# Exploring substitutions in a minibinder for a staphylococcal nucleotidase

The target is the putative 5'(3')-deoxyribonucleotidase of *Staphylococcus epidermidis*.

Target sequence: MTRQRIAIDMDEVLADTLGAVVKAVNERADLNIKMESLNGKKLKHMIPEHEGLVMDILKEPGFFRNLDVMPHAQEVVKQLNEHYDIYIATAAMDVPTSFHDKYEWLLEYFPFLDPQHFVFCGRKNIILADYLIDDNPKQLEIFEGKSIMFTASHNVYEHRFERVSGWRDVKNYFNSIEK

Starting binder sequence: QKKKKEISKEEALKFFEENKGDLDPEVEDEIDDFVDYYLDNDDDELTDELLESYIKMLENEYDKQLGKVVKKFIEKYYQ

Backbone model:
Amino acid sequence: MTRQRIAIDMDEVLADTLGAVVKAVNERADLNIKMESLNGKKLKHMIPEHEGLVMDILKEPGFFRNLDVMPHAQEVVKQLNEHYDIYIATAAMDVPTSFHDKYEWLLEYFPFLDPQHFVFCGRKNIILADYLIDDNPKQLEIFEGKSIMFTASHNVYEHRFERVSGWRDVKNYFNSIEK
Amino acid sequence: QKKKKEISKEEALKFFEENKGDLDPEVEDEIDDFVDYYLDNDDDELTDELLESYIKMLENEYDKQLGKVVKKFIEKYYQ
Repeated sequence: MTRQRIAIDMDEVLADTLGAVVKAVNERADLNIKMESLNGKKLKHMIPEHEGLVMDILKEPGFFRNLDVMPHAQEVVKQLNEHYDIYIATAAMDVPTSFHDKYEWLLEYFPFLDPQHFVFCGRKNIILADYLIDDNPKQLEIFEGKSIMFTASHNVYEHRFERVSGWRDVKNYFNSIEK
Repeated sequence: QKKKKEISKEEALKFFEENKGDLDPEVEDEIDDFVDYYLDNDDDELTDELLESYIKMLENEYDKQLGKVVKKFIEKYYQ
């Protein structure tokens, strides 16, 4: 009997990366960007003149190591891990200096997961899994299993995919499919 | 007030493919991002200042040739 596999994104799904970036940009560039102003938008599209600062922030040692965990993520992922094979799939190739920080972050906050199931990649369609939980429509559209869109500010107007608005919704989704 | 010439996402991506020349293949995601940004915004939202800032961002942070190709795109389709 083979367990079904769930691939789970890190940034904006397990970790509050955007919140950390916006906070750092506001502090360093003396700005007051509000999270609600990002509905349907990417930060680079609102303040392209500060993309260099954003990239510098992402490359700093410790930035990804110190991210906040999304509400209820640890509890729900632990429960899912009892019935599914959990893989973490992170599109990290744009910031290769983040690999070690992300790995240590996952070990700290998700110690019940098998690190052999951590996948640092670009395109996630190479991952043979039954489900992908991701905020990025471009990853979801190429994935061959069931795509589940985790709500993020940039995707609030996207309608092509099954949507979950947080980890409690993820729990409800998997409970509803006969487990 | 400038106006966008009607273009589909497929047609816009074809423009970038046809002008790919010296572009680094690794900027494919940045091309897709720009096309989405351009198509998702109305004529009155795409100010000259924002588009100039976007082009400078692409030149400084990604690929100088990509900024040039984006400028050509804007000259052709946003008049």

However plausible they seem, the structures and binding effects described here are predictions, not measurements.

## Asp29 to glutamine

With glutamine in place of Asp29, does the binder become less sticky toward the target? Yes, it is predicted to be less sticky. Asp29, on the binder's second helix, forms a salt bridge with target Arg123. Glutamine is longer and uncharged, and the variant cannot be placed reliably on the target, which suggests that a negative charge helps here. The starting design remains the running best.

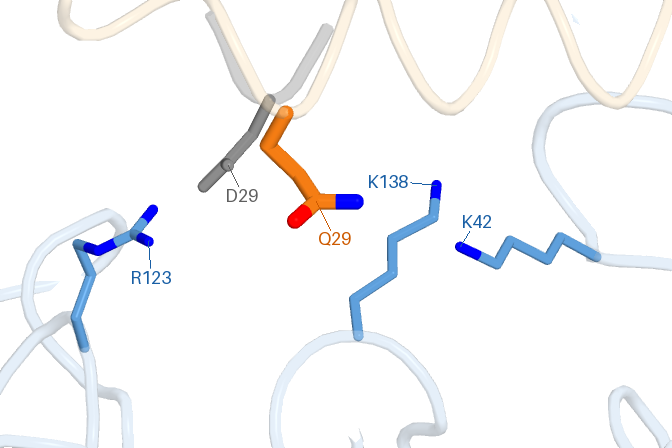
Glutamine (orange, new) in place of Asp29 (gray, old), with target Lys42, Arg123 and Lys138 (blue). Here and below, any dashes link polar atoms that lie close in one sampled model; some don't hold up in repeat predictions, and the text doesn't count them.

## Asp29 to glutamate, Tyr37 to tryptophan

With glutamate in place of Asp29 and tryptophan in place of Tyr37, would the binder lose grip? No, its predicted grip stays about the same. Glutamate gives up the bridge to target Arg123 and only grazes target Asn136 and Lys138, while binder Glu30 loses its bridge to target Lys44. Tryptophan rests against target His45, as tyrosine does. Neither substitution is kept.

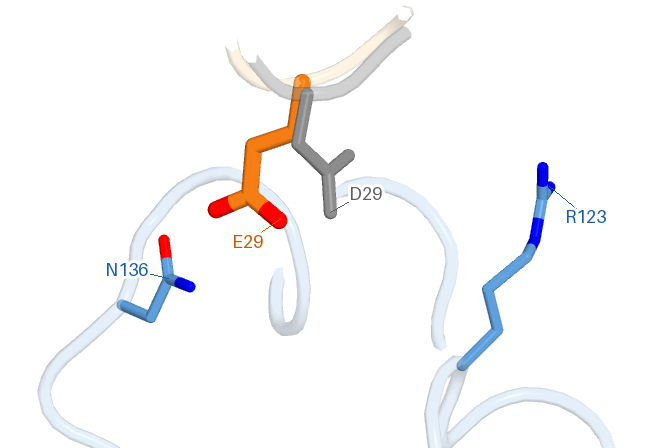
Glutamate in place of Asp29, with target Arg123 and Asn136.

## Ser53 to threonine, Tyr62 to asparagine

Are threonine in place of Ser53 and asparagine in place of Tyr62 expected to increase affinity? No, a large decrease is expected. On the binder's third helix, Ser53 brushes target Pro48 and Tyr62 hydrogen-bonds to target Glu51. Asparagine may be too short to make that bond, but the variant's placement is uncertain and either change could be responsible. Both are dropped.

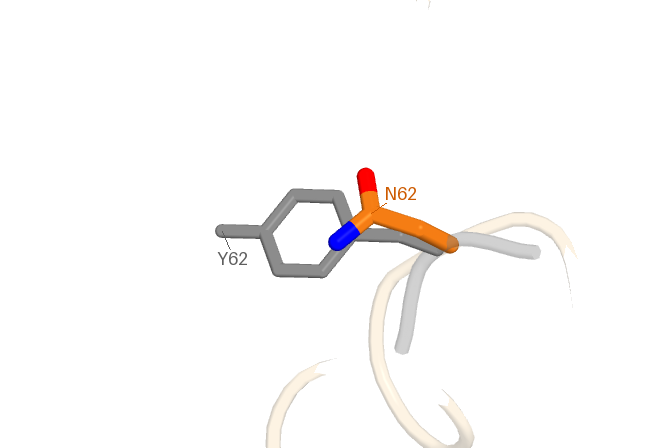
Asparagine in place of Tyr62, with the old binder overlaid on the new.

## Asp40 to asparagine, Glu61 to tyrosine

Do asparagine in place of Asp40 and tyrosine in place of Glu61 give the target a stronger partner than the running best? Yes, a stronger partner is predicted. Asp40, on the second helix, has no lasting contact, whereas asparagine lies against target Tyr157. On the third helix, tyrosine keeps glutamate's contacts with target Glu51 and Gly52 and also reaches target Met55.

Elsewhere, binder Glu45 gains a salt bridge to target Lys41, binder Asp36 loses one to target Lys138, and binder Asp29 leaves target Arg123 to rest against that same Lys138. Added packing may explain the gain, as may removing an acid beside target Glu51, but the substitutions cannot be credited separately. Both enter the running best.

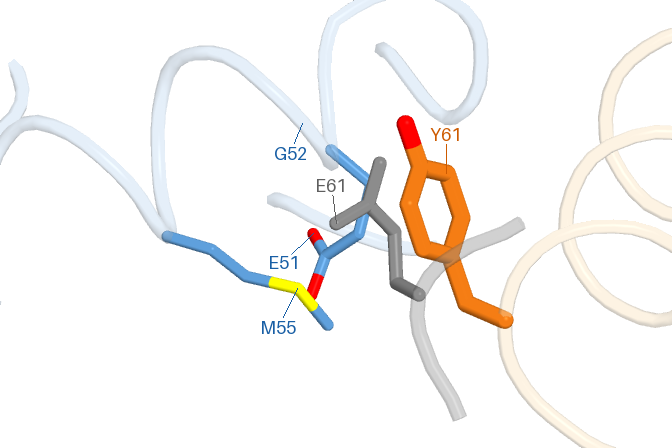
Tyrosine in place of Glu61, with target Glu51, Gly52 and Met55.

## Glu30 to leucine, Tyr61 to phenylalanine

With leucine in place of Glu30 and phenylalanine in place of Tyr61, does the binder become less sticky? Yes, far less sticky in the prediction. Glu30, on the second helix, makes a salt bridge with target Lys44 and a hydrogen bond with target His45, and leucine's side chain can do neither. Phenylalanine keeps Tyr61's ring but lacks its hydroxyl. No dependable arrangement emerges to show which loss matters more, and both substitutions are discarded.

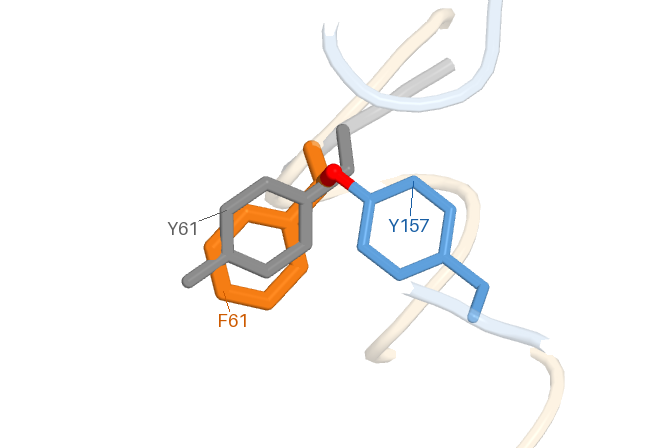
Phenylalanine in place of Tyr61, with the binders overlaid and target Tyr157 drawn.

## Asp29 to glutamate, Asp33 to leucine

If the binder had glutamate in place of Asp29 and leucine in place of Asp33, would it lose grip? Yes, its modelled grip loosens. Asp33, on the second helix, forms salt bridges with target Lys42, Lys44 and Lys138; leucine merely leans on Lys42. Position 29 trades packing against target Lys138 for a faint touch on target Asn136. Putting a hydrocarbon among these lysines is a likely cost, though it is not tested alone. The running best stands.

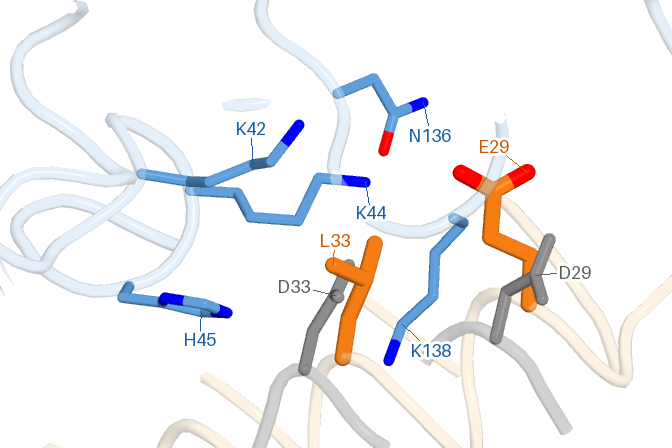
Leucine in place of Asp33 and glutamate in place of Asp29, with target Lys42, Lys44, Asn136 and Lys138.

## Ser53 to tryptophan, Met57 to tyrosine

Are tryptophan in place of Ser53 and tyrosine in place of Met57 expected to raise affinity? No, a steep fall is expected. In the running best, both third-helix residues sit against target Pro48, and Met57 also meets target Glu51. Bulky rings may crowd a surface that accommodates small serine and flexible methionine, although the variant's position is too doubtful to confirm this. Neither is retained.

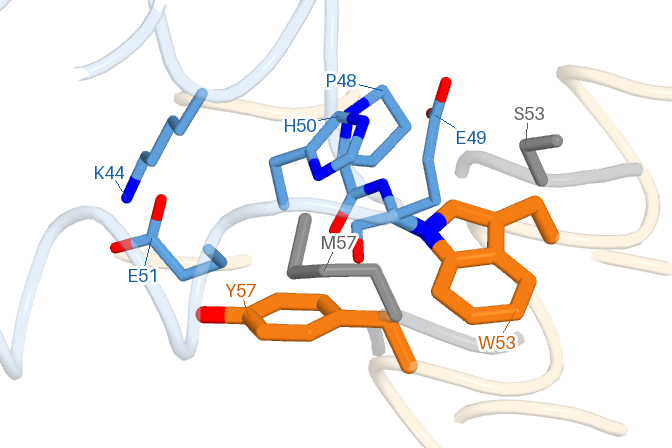
Tryptophan in place of Ser53 and tyrosine in place of Met57, with target Lys44 and Pro48 through Glu51.

## Tyr61 to leucine

Does leucine in place of Tyr61 give the target a stronger partner? No, a much weaker one is predicted. Tyrosine covers target Glu51, Gly52 and Met55, while the leucine variant finds no convincing fit. Since glutamate also packs here, hydrophobicity alone seems insufficient; reach and a polar tip may matter. Tyr61 stays.

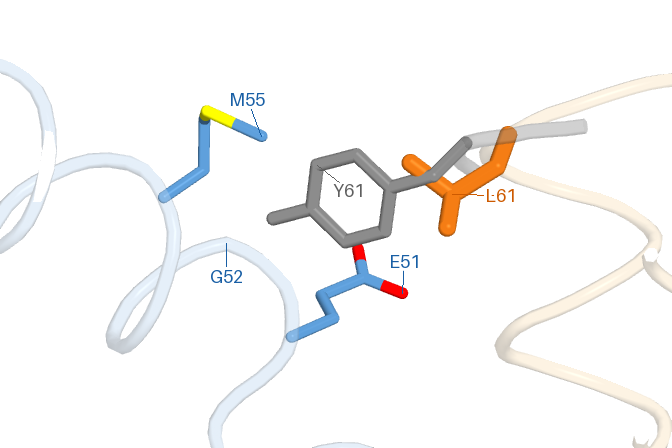
Leucine in place of Tyr61, with target Glu51, Gly52 and Met55.

## Asn40 to histidine

With histidine in place of Asn40, does the binder become less sticky? No, it is predicted to become stickier. Both side chains lie against target Tyr157, and binder Ser53 loses its packing with target Pro48, so the contacts alone do not explain the gain. Perhaps histidine's flat, polar ring fits the tyrosine better than an amide does. His40 joins the running best.

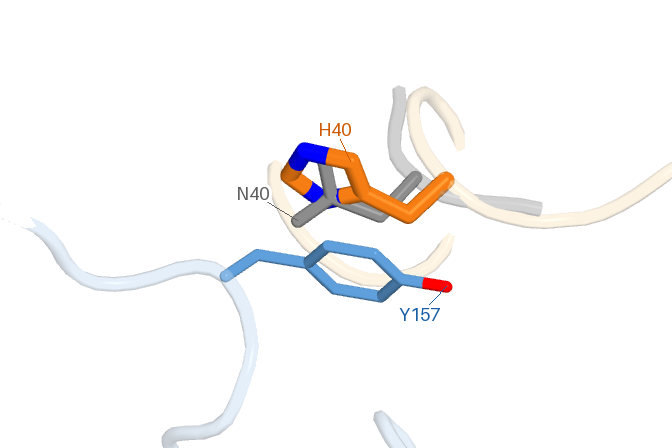
Histidine in place of Asn40, with target Tyr157.

## His40 to phenylalanine

Would phenylalanine in place of His40 cost the binder its grip? Yes, the computed grip loosens sharply. Histidine's contact with target Tyr157 gives way to a complex whose geometry cannot be trusted. An aromatic ring is apparently not enough: asparagine and histidine are both smaller and more polar, and either property may count. His40 remains.

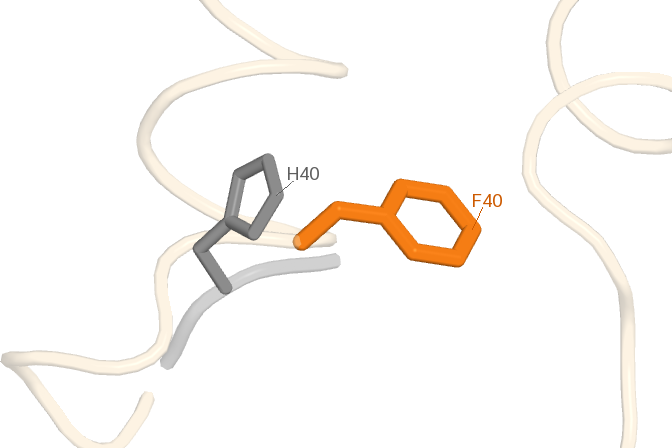
Phenylalanine in place of His40, with the old binder overlaid on the new.

## Asp29 to glutamate, Asp36 to methionine

Are glutamate in place of Asp29 and methionine in place of Asp36 expected to increase affinity? Yes, an increase is expected. Glutamate keeps the packing against target Lys138 and adds a salt bridge to target Lys42 and a hydrogen bond to target Asn136. Further along the second helix, Asp36 has no stable partner, whereas methionine's flexible, nonpolar chain reaches target Tyr157. The gain comes even though binder Asp33 loses its bridges to target Lys44 and Lys138.

Glu29 makes only faint contacts in earlier steps, so its value may depend on its neighbours, and Met36 is not tested alone. Both are carried forward.

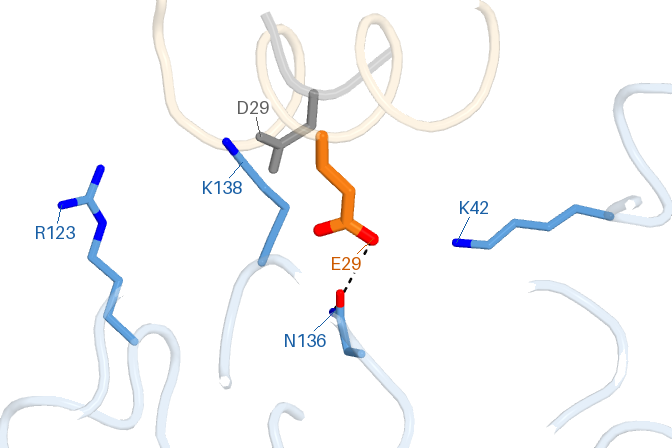
Glutamate in place of Asp29, with target Lys42, Arg123, Asn136 and Lys138.

## Tyr37 to tryptophan, Asp48 to glutamate

Do tryptophan in place of Tyr37 and glutamate in place of Asp48 make a stronger partner than the running best? No, a roughly equivalent one is predicted. Tyr37 now contacts target Lys41 and His45 and hydrogen-bonds to the latter's backbone. Tryptophan preserves only the His45 packing, though binder Asp33 regains its bridge to target Lys44, perhaps compensating. Neither acid at position 48, on the third helix, steadily engages the target. The pair is set aside.

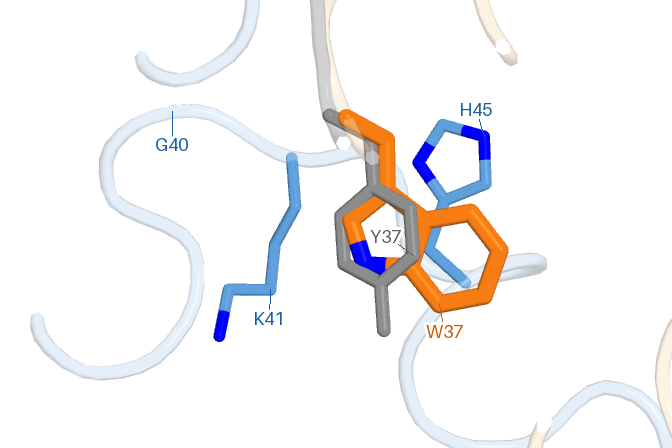
Tryptophan in place of Tyr37, with target Gly40, Lys41 and His45.

## Pro25 to tyrosine, Tyr54 to leucine

With tyrosine in place of Pro25 and leucine in place of Tyr54, is the binder less sticky? Yes, it is predicted to be much less sticky. Pro25, on the second helix, only skims target Arg123, but Tyr54, on the third, nestles against target His45 and Pro48. Losing that broad ring is a plausible cause, yet the variant has no reliable placement and replacing proline could also contribute. Neither change survives.

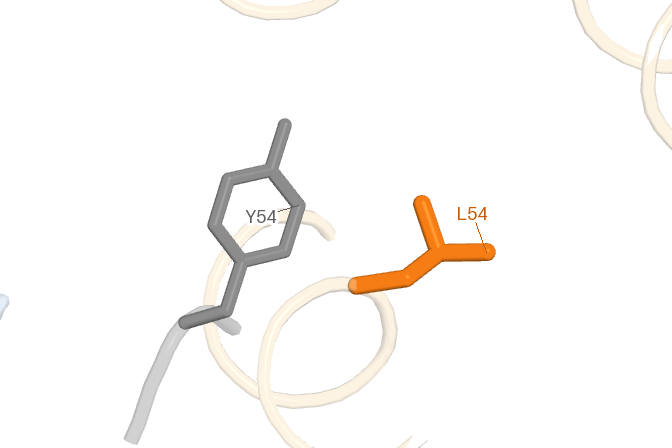
Leucine in place of Tyr54, with the old binder overlaid on the new.

## Val69 and Ile74 to leucine

With leucine in place of both Val69 and Ile74, would the binder lose grip? No, its modelled grip is essentially unchanged. These fourth-helix positions make no consistent target contact before or after, and exchanging similar hydrophobic side chains there probably disturbs little. The running best is left as it is.

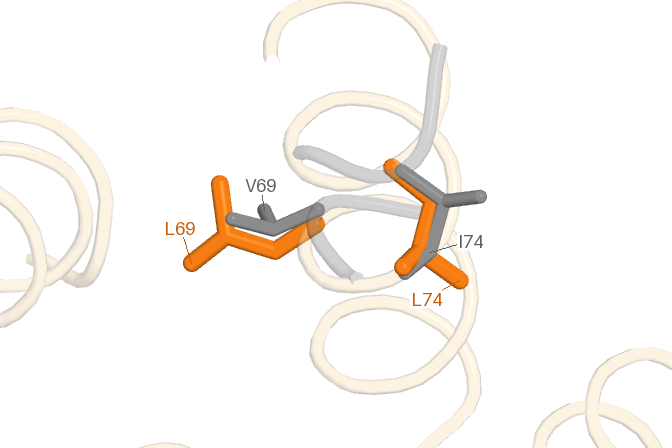
Leucines in place of binder Val69 and Ile74.

## Phe34 to tyrosine, Tyr37 to serine

Are tyrosine in place of Phe34 and serine in place of Tyr37 expected to improve affinity? No, a large drop is expected. Either ring at position 34, on the second helix, scarcely reaches target His45. Serine forfeits Tyr37's packing and hydrogen bond, leaving only a glancing contact with that histidine, and binder Glu29 loses its bridge to target Lys42. Since tryptophan is tolerated at 37, the missing ring is the likelier cause, though it is not isolated. Both are rejected.

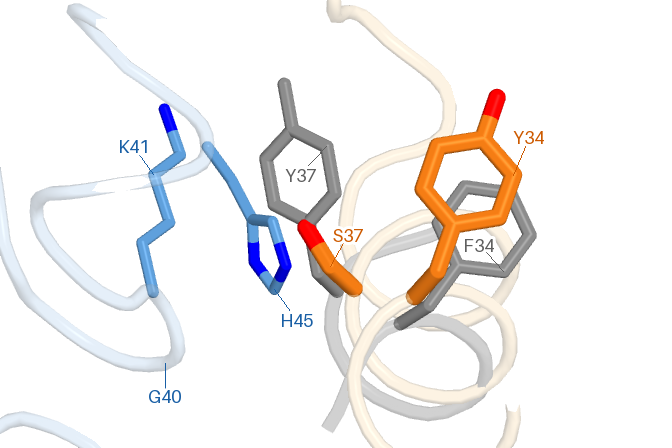
Serine in place of Tyr37 and tyrosine in place of Phe34, with target Gly40, Lys41 and His45.

## Pro25 to tyrosine, Leu50 to histidine

Do tyrosine in place of Pro25 and histidine in place of Leu50 give the target a stronger partner? No, a far weaker one is predicted. Tyrosine makes fuller contact with target Arg123. On the third helix, histidine exchanges leucine's packing against target Pro48 for a hydrogen bond to the backbone of target His45. Binder Glu29 also switches its salt bridge from target Lys42 to Lys138. The lost nonpolar packing may outweigh the new contacts, but the cause is unresolved. Neither is adopted.

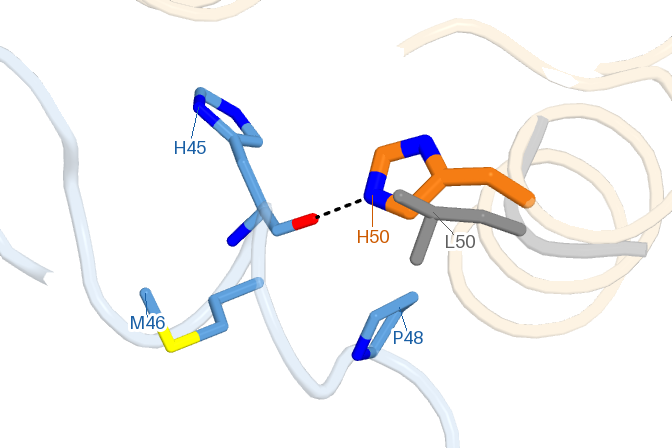
Histidine in place of Leu50, with target His45, Met46 and Pro48.

## What this target wants from a binder

The best design carries Glu29, Met36, His40 and Tyr61. It is predicted to bind far better than the start, with a confidently modelled interface.

Final binder sequence: QKKKKEISKEEALKFFEENKGDLDPEVEEEIDDFVMYYLHNDDDELTDELLESYIKMLENYYDKQLGKVVKKFIEKYYQ

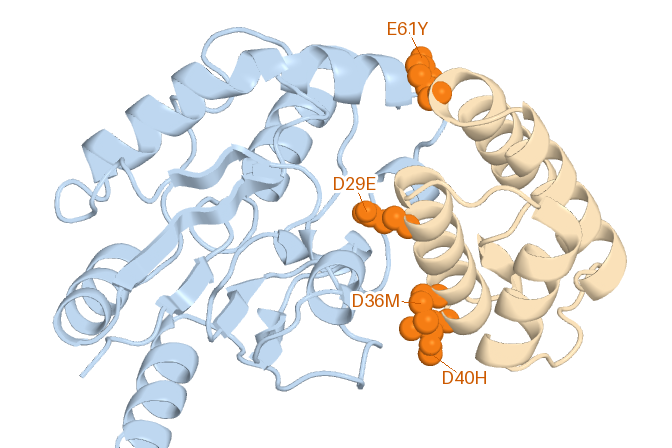
The final complex, with the target pale blue, the binder pale orange and the side chains that differ from the start as orange spheres.

The predictions favor acids at binder positions 29, 30 and 33, facing target Lys42, Lys44 and Lys138. Beside target Tyr157, they favor methionine at 36 and a compact polar side chain at 40, where histidine is the only improvement isolated by a single substitution.

Around target His45 and Pro48, they favor a large aromatic at binder position 37 and retaining Leu50, Ser53, Tyr54 and Met57, although this evidence comes from paired substitutions. Against target Glu51 and Met55, tyrosine is the preferred residue at 61.

They argue against neutralizing the acids at 29, 30 and 33, putting bulky rings at both 53 and 57, shrinking the aromatics at 37 and 54, or using purely hydrophobic side chains at 40 and 61.